Q: The target is an ArsR family transcriptional regulator from Serratia: MNENEIFKALADPTRRAIFEKLAIGSMNASALREGMQISQSAMSQHLAVLRHAGLVCEERQGRFVNYEVDPQGLALLARWLDKYRAFWPAQIDKLNILLKDMDQ

The starting binder is an antibody Fv: VH: QVQLQQSGPRLVRPSQTLSLTCAISGDSVSSSDALWSWIRQSPSRGLEWLGRTYYLGQWKNDYAVSVKSRITVNPDTSRNQFTLQLNSVTPEDTALYYCARTGVDEDEGKIIPFAYWGQGTLVTVSS VL: QSALTQPASVSGSPGQSITISCTGTSSDVGYEDSVNWYQQHPDKAPKVLLYEVSFRPSGVSSRFSGSKSGNTASLTISGLQAEDQADYHCSSVASNRTYVFGGGTKLTVL

A model of the two together, with the target as the first chain:
Amino acid sequence: MNENEIFKALADPTRRAIFEKLAIGSMNASALREGMQISQSAMSQHLAVLRHAGLVCEERQGRFVNYEVDPQGLALLARWLDKYRAFWPAQIDKLNILLKDMDQ
Amino acid sequence: QVQLQQSGPRLVRPSQTLSLTCAISGDSVSSSDALWSWIRQSPSRGLEWLGRTYYLGQWKNDYAVSVKSRITVNPDTSRNQFTLQLNSVTPEDTALYYCARTGVDEDEGKIIPFAYWGQGTLVTVSS
Amino acid sequence: QSALTQPASVSGSPGQSITISCTGTSSDVGYEDSVNWYQQHPDKAPKVLLYEVSFRPSGVSSRFSGSKSGNTASLTISGLQAEDQADYHCSSVASNRTYVFGGGTKLTVL
Repeated sequence: MNENEIFKALADPTRRAIFEKLAIGSMNASALREGMQISQSAMSQHLAVLRHAGLVCEERQGRFVNYEVDPQGLALLARWLDKYRAFWPAQIDKLNILLKDMDQ
Repeated sequence: QVQLQQSGPRLVRPSQTLSLTCAISGDSVSSSDALWSWIRQSPSRGLEWLGRTYYLGQWKNDYAVSVKSRITVNPDTSRNQFTLQLNSVTPEDTALYYCARTGVDEDEGKIIPFAYWGQGTLVTVSS
Repeated sequence: QSALTQPASVSGSPGQSITISCTGTSSDVGYEDSVNWYQQHPDKAPKVLLYEVSFRPSGVSSRFSGSKSGNTASLTISGLQAEDQADYHCSSVASNRTYVFGGGTKLTVL
């Protein structure tokens, strides 16, 4: 998995929602489907894309499968964000100063 | 260049806690792309991954099932190092212990799981 | 006991090609492209040769190549040289965010 595969995987809103649920905790595919209007086969396909991108991994407990966030894929994403973090703190600082001045 | 320098006692008595330190230079233990592992090697078992620590908004751990009840891997940001604690050791824990770090292949944009290794510390567990 | 099966030893003559196998299950070697290979000379730490089956880090000779079919990965060393005499280890990510290693293969260069 690489940065390109990660961004391709997360370009889909459904896969972002799945990833966000797994960031809270380990879940099986049925639990992930709650509140989503997708089939079991569609969920399986989304999980396969996320797994191939290195963003999720499987936890097997006998014949039951739970999914978890994979720290290796997250490390690549975090590294990409950190490259540009210096730009964002400066802009957020400007906004915070402006907002405080408006409140006074 | 990232370098990993290990330290710790080389003899530990059964039932005690094995404690090792991996000092990091050329990088930060809280680096966002780093996963910090302990791996041991013995003639009977070969290489065996024990566990890791990493920072993703908070410190997290993953441990091998075989040692999960006895192991703790902790970062130390003030000294830029990470440690292994293995409780209730037996002679079967006698091994050459390594610390290791992920690397990044910049040309491929990929993680290399164990790109940097410490020098190794032979720990003997005996009376 | 190692989770992944490697031959205990392999030998070859200078200039030949040799292959070292690493066999696991669908939960490790067969799980995505997660196989890595390490070279270890006596009294030295392992050094990564290949990761994700076939990718070479900078500084690793193109004489080292990797492949995978099903639950078996292979490391091939072409143009065998005396300095290739070492131990070779495979590893894989396993389910549950853990890693497993093979038992290692001693390569002797005749």

Where do they meet?

A: The heavy chain (HC) lies along the target helix from Pro71 to Arg79, while the light chain (LC) reaches Arg51, His52 and the strands bearing Glu58 and Glu68. Residues marked HC or LC are the binder's, numbered sequentially along each chain; the rest are the target's. All structures and binding changes here come from computation, not measurement.

Q: What do HC S32I and HC L35F do?

A: This candidate is predicted to bind better and becomes the parent for further mutations. In CDR-H1, HC Ile32 trades a hydrogen bond to Asp82 for packing against Arg79, keeping Ala78. HC Phe35 retains Pro71 and Gln72 and adds Ala75. Broader nonpolar coverage of the helix probably helps, though neither mutation is isolated.

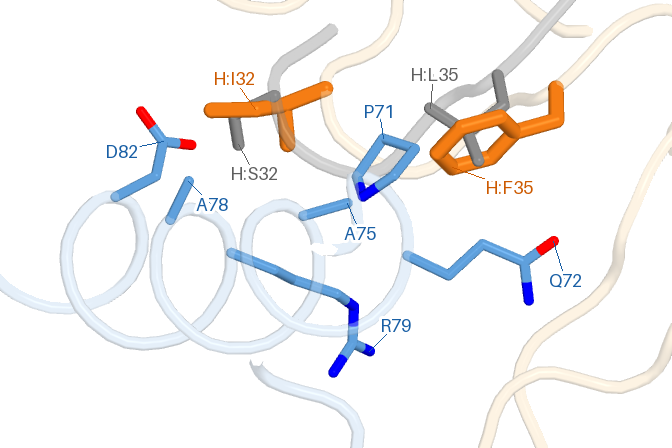
HC S32I and HC L35F near Pro71, Ala75, Arg79 and Asp82, with old side chains gray, new ones orange and target residues blue. These views use one predicted model apiece and draw its polar contacts as dashes; the description keeps to bonds found in a majority of the models.

Q: And HC F35W with HC G109I?

A: That ranks far lower, with no reliable placement on the target. Tryptophan may be too large for the spot HC Phe35 fills, or isoleucine may strain CDR-H3 where glycine skims the target's N-terminus.

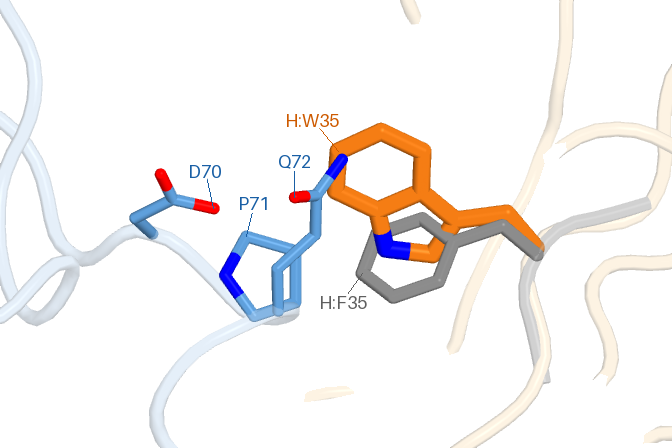
HC F35W near Asp70, Pro71 and Gln72, with the parent overlaid on the new pose.

Q: How about HC R52T and HC V104Y?

A: Predicted affinity is much lower. In the parent, HC Arg52 hydrogen-bonds to Gln72 and HC Val104 rests against Arg79. Threonine may fall short or tyrosine may crowd the helix, but the new structure is too uncertain to tell.

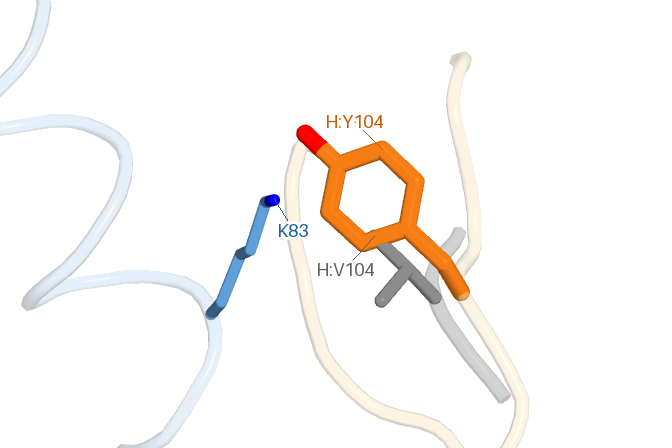
HC V104Y near Lys83, with the parent superimposed on the new pose.

Q: What follows from HC D33W with LC R97H?

A: A large predicted loss, with no dependable pose. Both mutations remove a charge that forms a salt bridge, HC Asp33 with Arg79 and LC Arg97 with Glu68, which plausibly contributes.

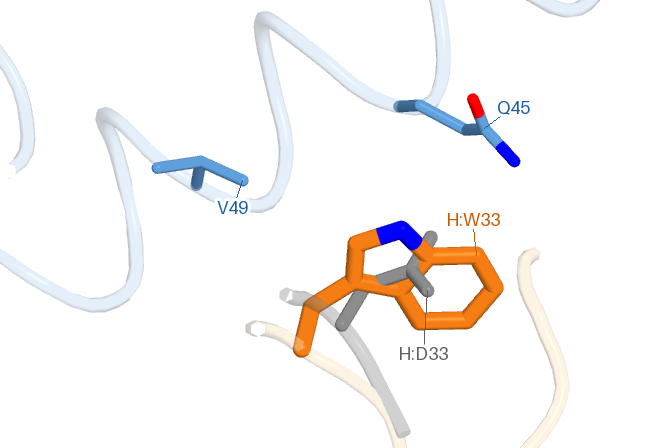
HC D33W near Gln45 and Val49, with the parent laid over the new pose.

Q: Where do HC L56V and HC V104W land?

A: Far below the parent, and the binding geometry is unresolved. HC Leu56 in CDR-H2 touches Pro71, Leu74 and Ala75, which the shorter valine might miss, while tryptophan might not fit beside Arg79.

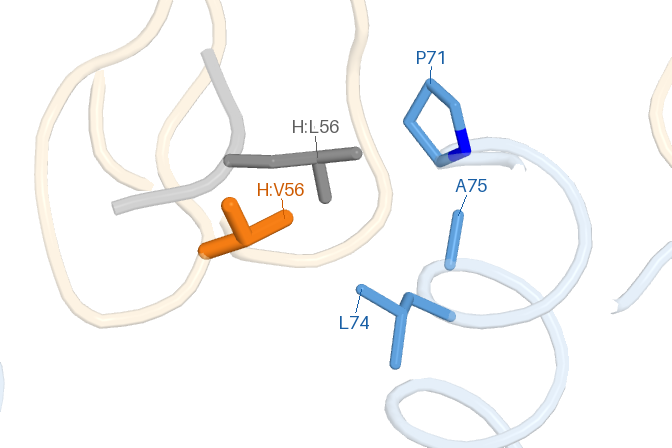
HC L56V beside Pro71, Leu74 and Ala75.

Q: What about HC F35N plus LC S95H?

A: It is predicted to bind much worse, and its contacts cannot be trusted. Asparagine gives up the ring covering Pro71, Gln72 and Ala75, a likely cost. Histidine also adds bulk where LC Ser95 grazes the Glu58 strand.

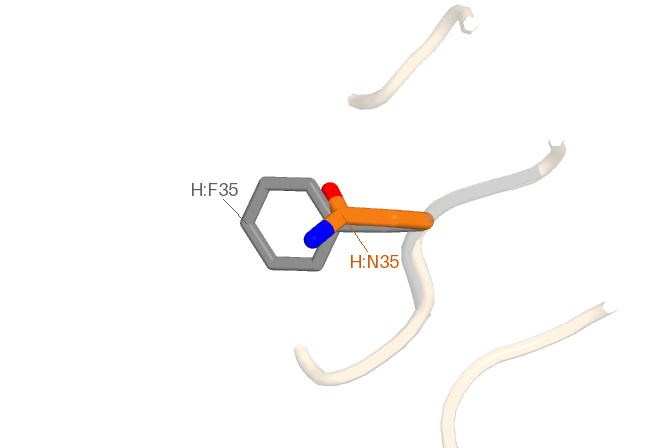
HC F35N, with the parent overlaid on the new pose and no target residue near enough to draw.

Q: Suppose the mutations are LC Y31T and LC R97Y?

A: The candidate ranks far lower and lacks a settled pose. LC Tyr31 ordinarily lies against Arg51 and Glu58, bonding to the latter's backbone, and LC Arg97 pairs with Glu68. Losing the ring, the charge or both could be responsible.

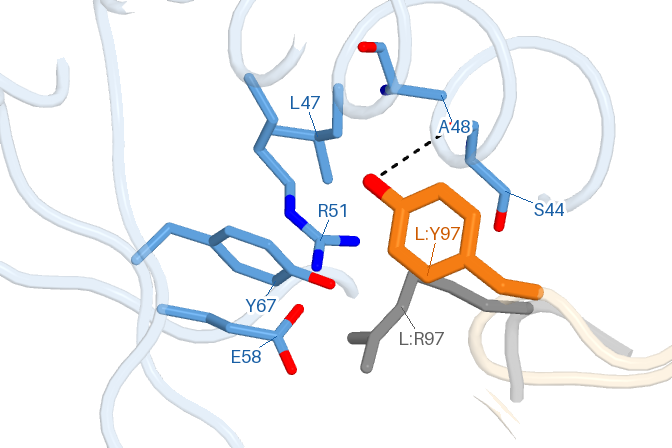
LC R97Y near Arg51, Glu58 and Tyr67, with the parent superimposed on the new pose.

Q: How do HC R52K and LC V93R fare?

A: They give a predicted gain, and both carry forward. HC Lys52 drops the hydrogen bond to Gln72, but LC Arg93 in CDR-L3 supplies one and forms a salt bridge with Asp70, where valine makes no lasting contact. That charge pair seems to outweigh losing HC Leu56's contact with Leu74 and LC Tyr31's bond to Glu58.

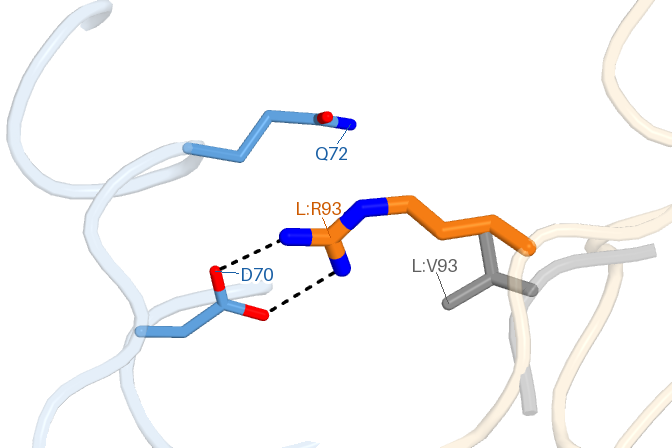
LC V93R beside Asp70 and Gln72.

Q: And LC E32F with LC S95T?

A: Predicted affinity is lower. LC Phe32 lies against Arg51 and His52 but cannot replace glutamate's salt bridge and hydrogen bond, suggesting that this patch prefers an acid. LC Thr95 also loses serine's backbone hydrogen bond with Glu58, so the cost may be shared.

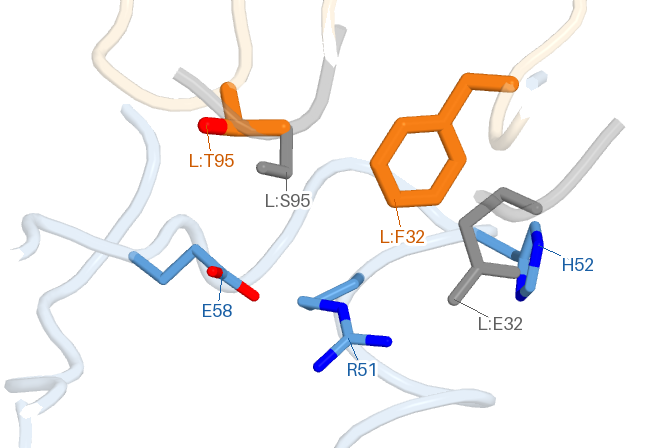
LC E32F and LC S95T with Arg51, His52 and Glu58.

Q: What happens with HC E108D and HC G109R?

A: The ranking is about the same, so the parent stays. Either acid at HC 108 only brushes Asn2. HC Arg109 gains a salt bridge to Glu3 but sits near the positive Lys83, and those effects may cancel.

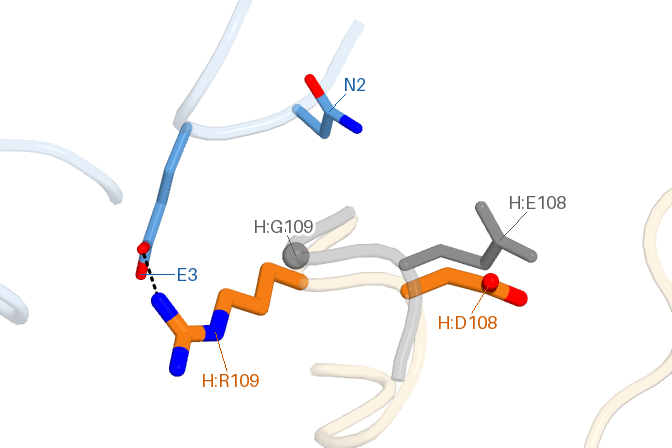
HC G109R and HC E108D near Asn2 and Glu3.

Q: What of HC V104E and LC Y31Q?

A: They score far below the parent, without a credible pose. Although glutamate might seem suited to Arg79, both mutations replace packing side chains with flexible polar ones, perhaps loosening the fit at Arg79 or at Arg51 and Glu58.

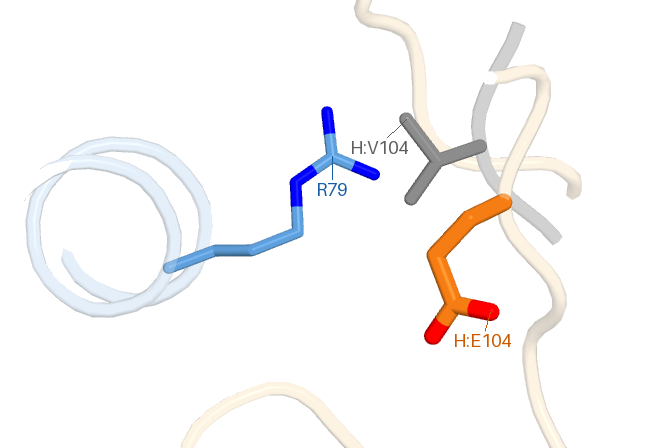
HC V104E beside Arg79.

Q: How does LC R97Y do alongside HC L56I?

A: The predicted loss is large. LC Tyr97 keeps Cys57 and Pro71 and hydrogen-bonds to Glu68 and the Val69 backbone, but the salt bridge is gone. HC Ile56, branching nearer its backbone, hardly reaches Pro71 and loses Ala75. The new bonds apparently cannot make up for the lost charge and packing.

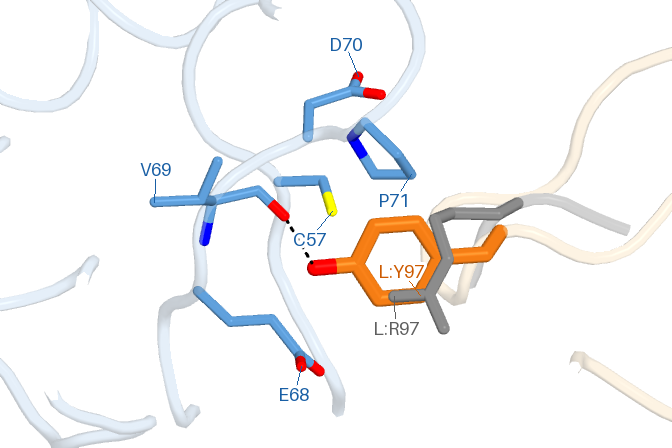
LC R97Y among Cys57, Glu68, Val69 and Pro71.

Q: And HC D33E with LC S27N?

A: Predicted binding is essentially unchanged, and neither is kept. HC Glu33 still leans on Arg79 without the salt bridge, so that bridge may be dispensable. LC 27 remains at the fringe, near Arg60.

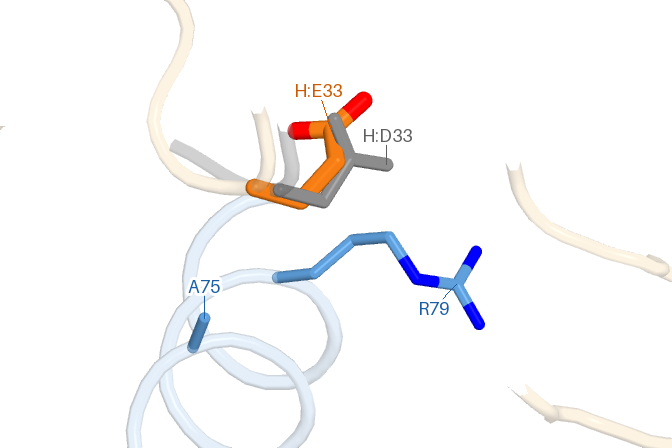
HC D33E near Ala75 and Arg79.

Q: What about HC D33N with LC Y99T?

A: This pair ranks lower. HC Asn33 also touches Arg79 without a salt bridge, and LC Thr99 loses tyrosine's faint contact with Gln72. Packing by HC Ile32 and HC Leu56 thins too. Since glutamate is tolerated at HC 33, the cause could be the missing negative charge or the smaller LC residue.

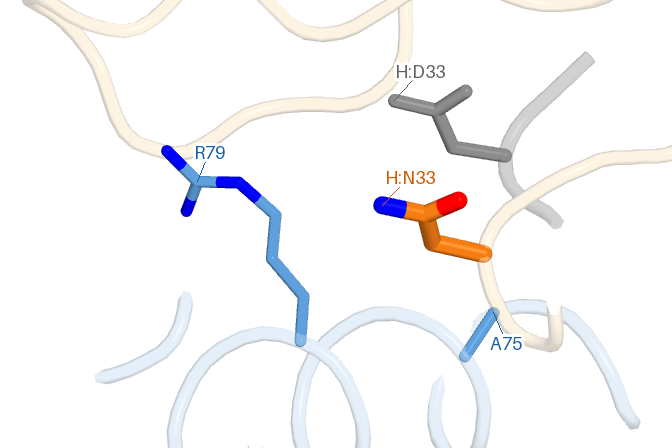
HC D33N beside Ala75 and Arg79.

Q: How do HC E108S and LC R93L compare?

A: They are predicted to bind far worse, with no trustworthy structure. HC Glu108 scarcely meets the target, so the likelier cause is leucine's inability to make LC Arg93's polar bonds to Asp70 and Gln72.

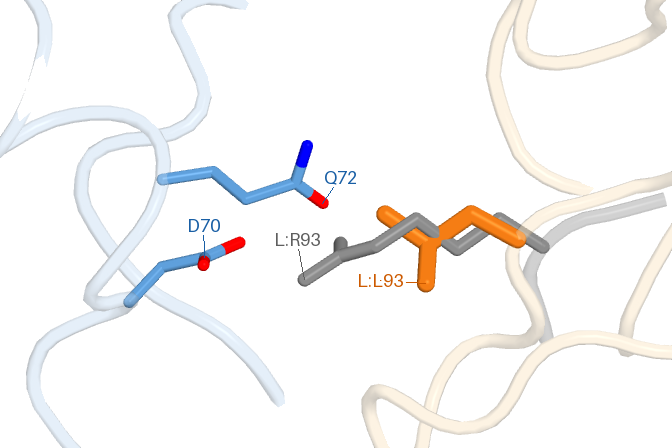
LC R93L near Asp70 and Gln72.

Q: And HC F35M together with LC R93Y?

A: That scores below the parent. HC Met35 holds Pro71 and Gln72 but loses Ala75. LC Tyr93 contacts Asp70 and Gln72, offering Asp70 a neutral hydrogen bond in place of the salt bridge. Each looks like only a partial substitute.

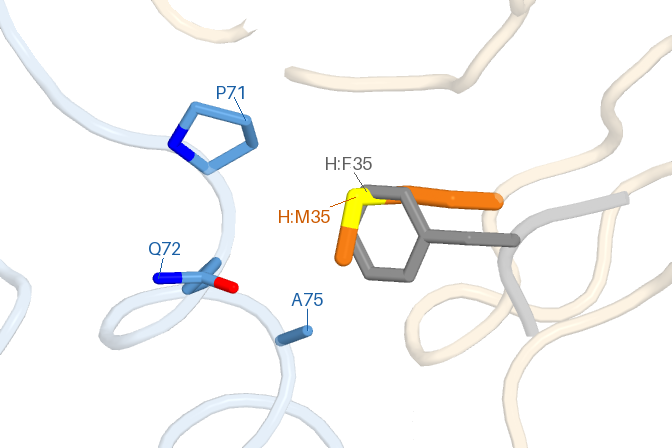
HC F35M with Pro71, Gln72 and Ala75.

Q: What do HC K110R and LC N96G bring?

A: Predicted affinity is higher, and both are kept. HC Arg110 reaches Met1 as well as Asn2. LC Gly96 makes a backbone-to-backbone hydrogen bond with Glu58, which asparagine only grazes; glycine's flexibility may let the loop settle against the strand. LC Tyr31 regains its Glu58 bond, though LC Ser95's backbone loses its own and LC Arg93 packs less against Gln72. Either mutation could drive the gain.

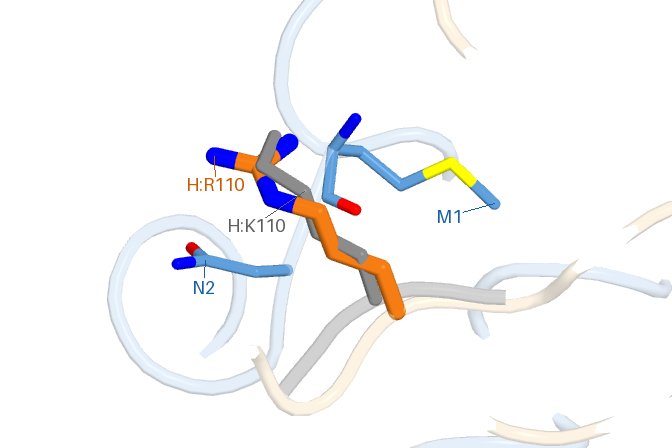
HC K110R beside Met1 and Asn2.

Q: Which candidate ranks highest overall?

A: The one carrying HC S32I, L35F, R52K and K110R with LC V93R and N96G. It has a confidently modelled interface and is predicted to bind far better than the start: VH: QVQLQQSGPRLVRPSQTLSLTCAISGDSVSSIDAFWSWIRQSPSRGLEWLGKTYYLGQWKNDYAVSVKSRITVNPDTSRNQFTLQLNSVTPEDTALYYCARTGVDEDEGRIIPFAYWGQGTLVTVSS VL: QSALTQPASVSGSPGQSITISCTGTSSDVGYEDSVNWYQQHPDKAPKVLLYEVSFRPSGVSSRFSGSKSGNTASLTISGLQAEDQADYHCSSRASGRTYVFGGGTKLTVL

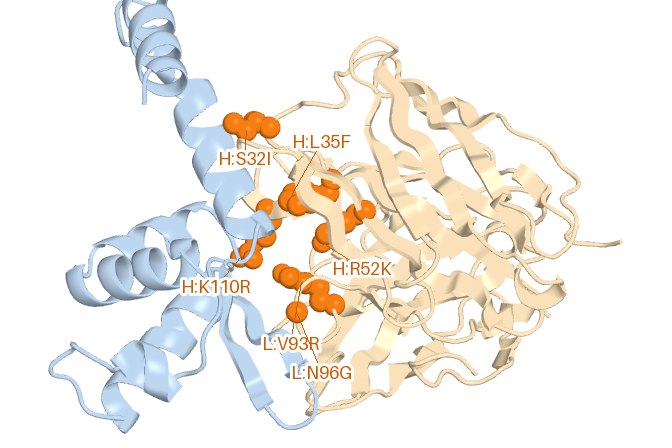
The final complex, target pale blue and binder pale orange, with side chains that differ from the start as orange spheres.

Q: So what does this target want from a binder?

A: The predictions favor fitted nonpolar side chains along the Pro71 to Arg79 helix: HC Ile32, Phe35, Leu56 and Val104. Around them they favor complementary charges, with LC Arg93 at Asp70, LC Arg97 at Glu68, LC Glu32 at Arg51 and an acid at HC 33 near Arg79. LC Tyr31 and a flexible LC Gly96 engage the Glu58 backbone, while the long HC Arg110 covers the N-terminus.

Candidates rank lower when they replace either of those LC arginines, lose LC Tyr31 or Glu32, put tryptophan or asparagine at HC 35, branch early at HC 56, or place an aromatic or acid at HC 104. Because the mutations come in pairs, each single-position preference remains an inference.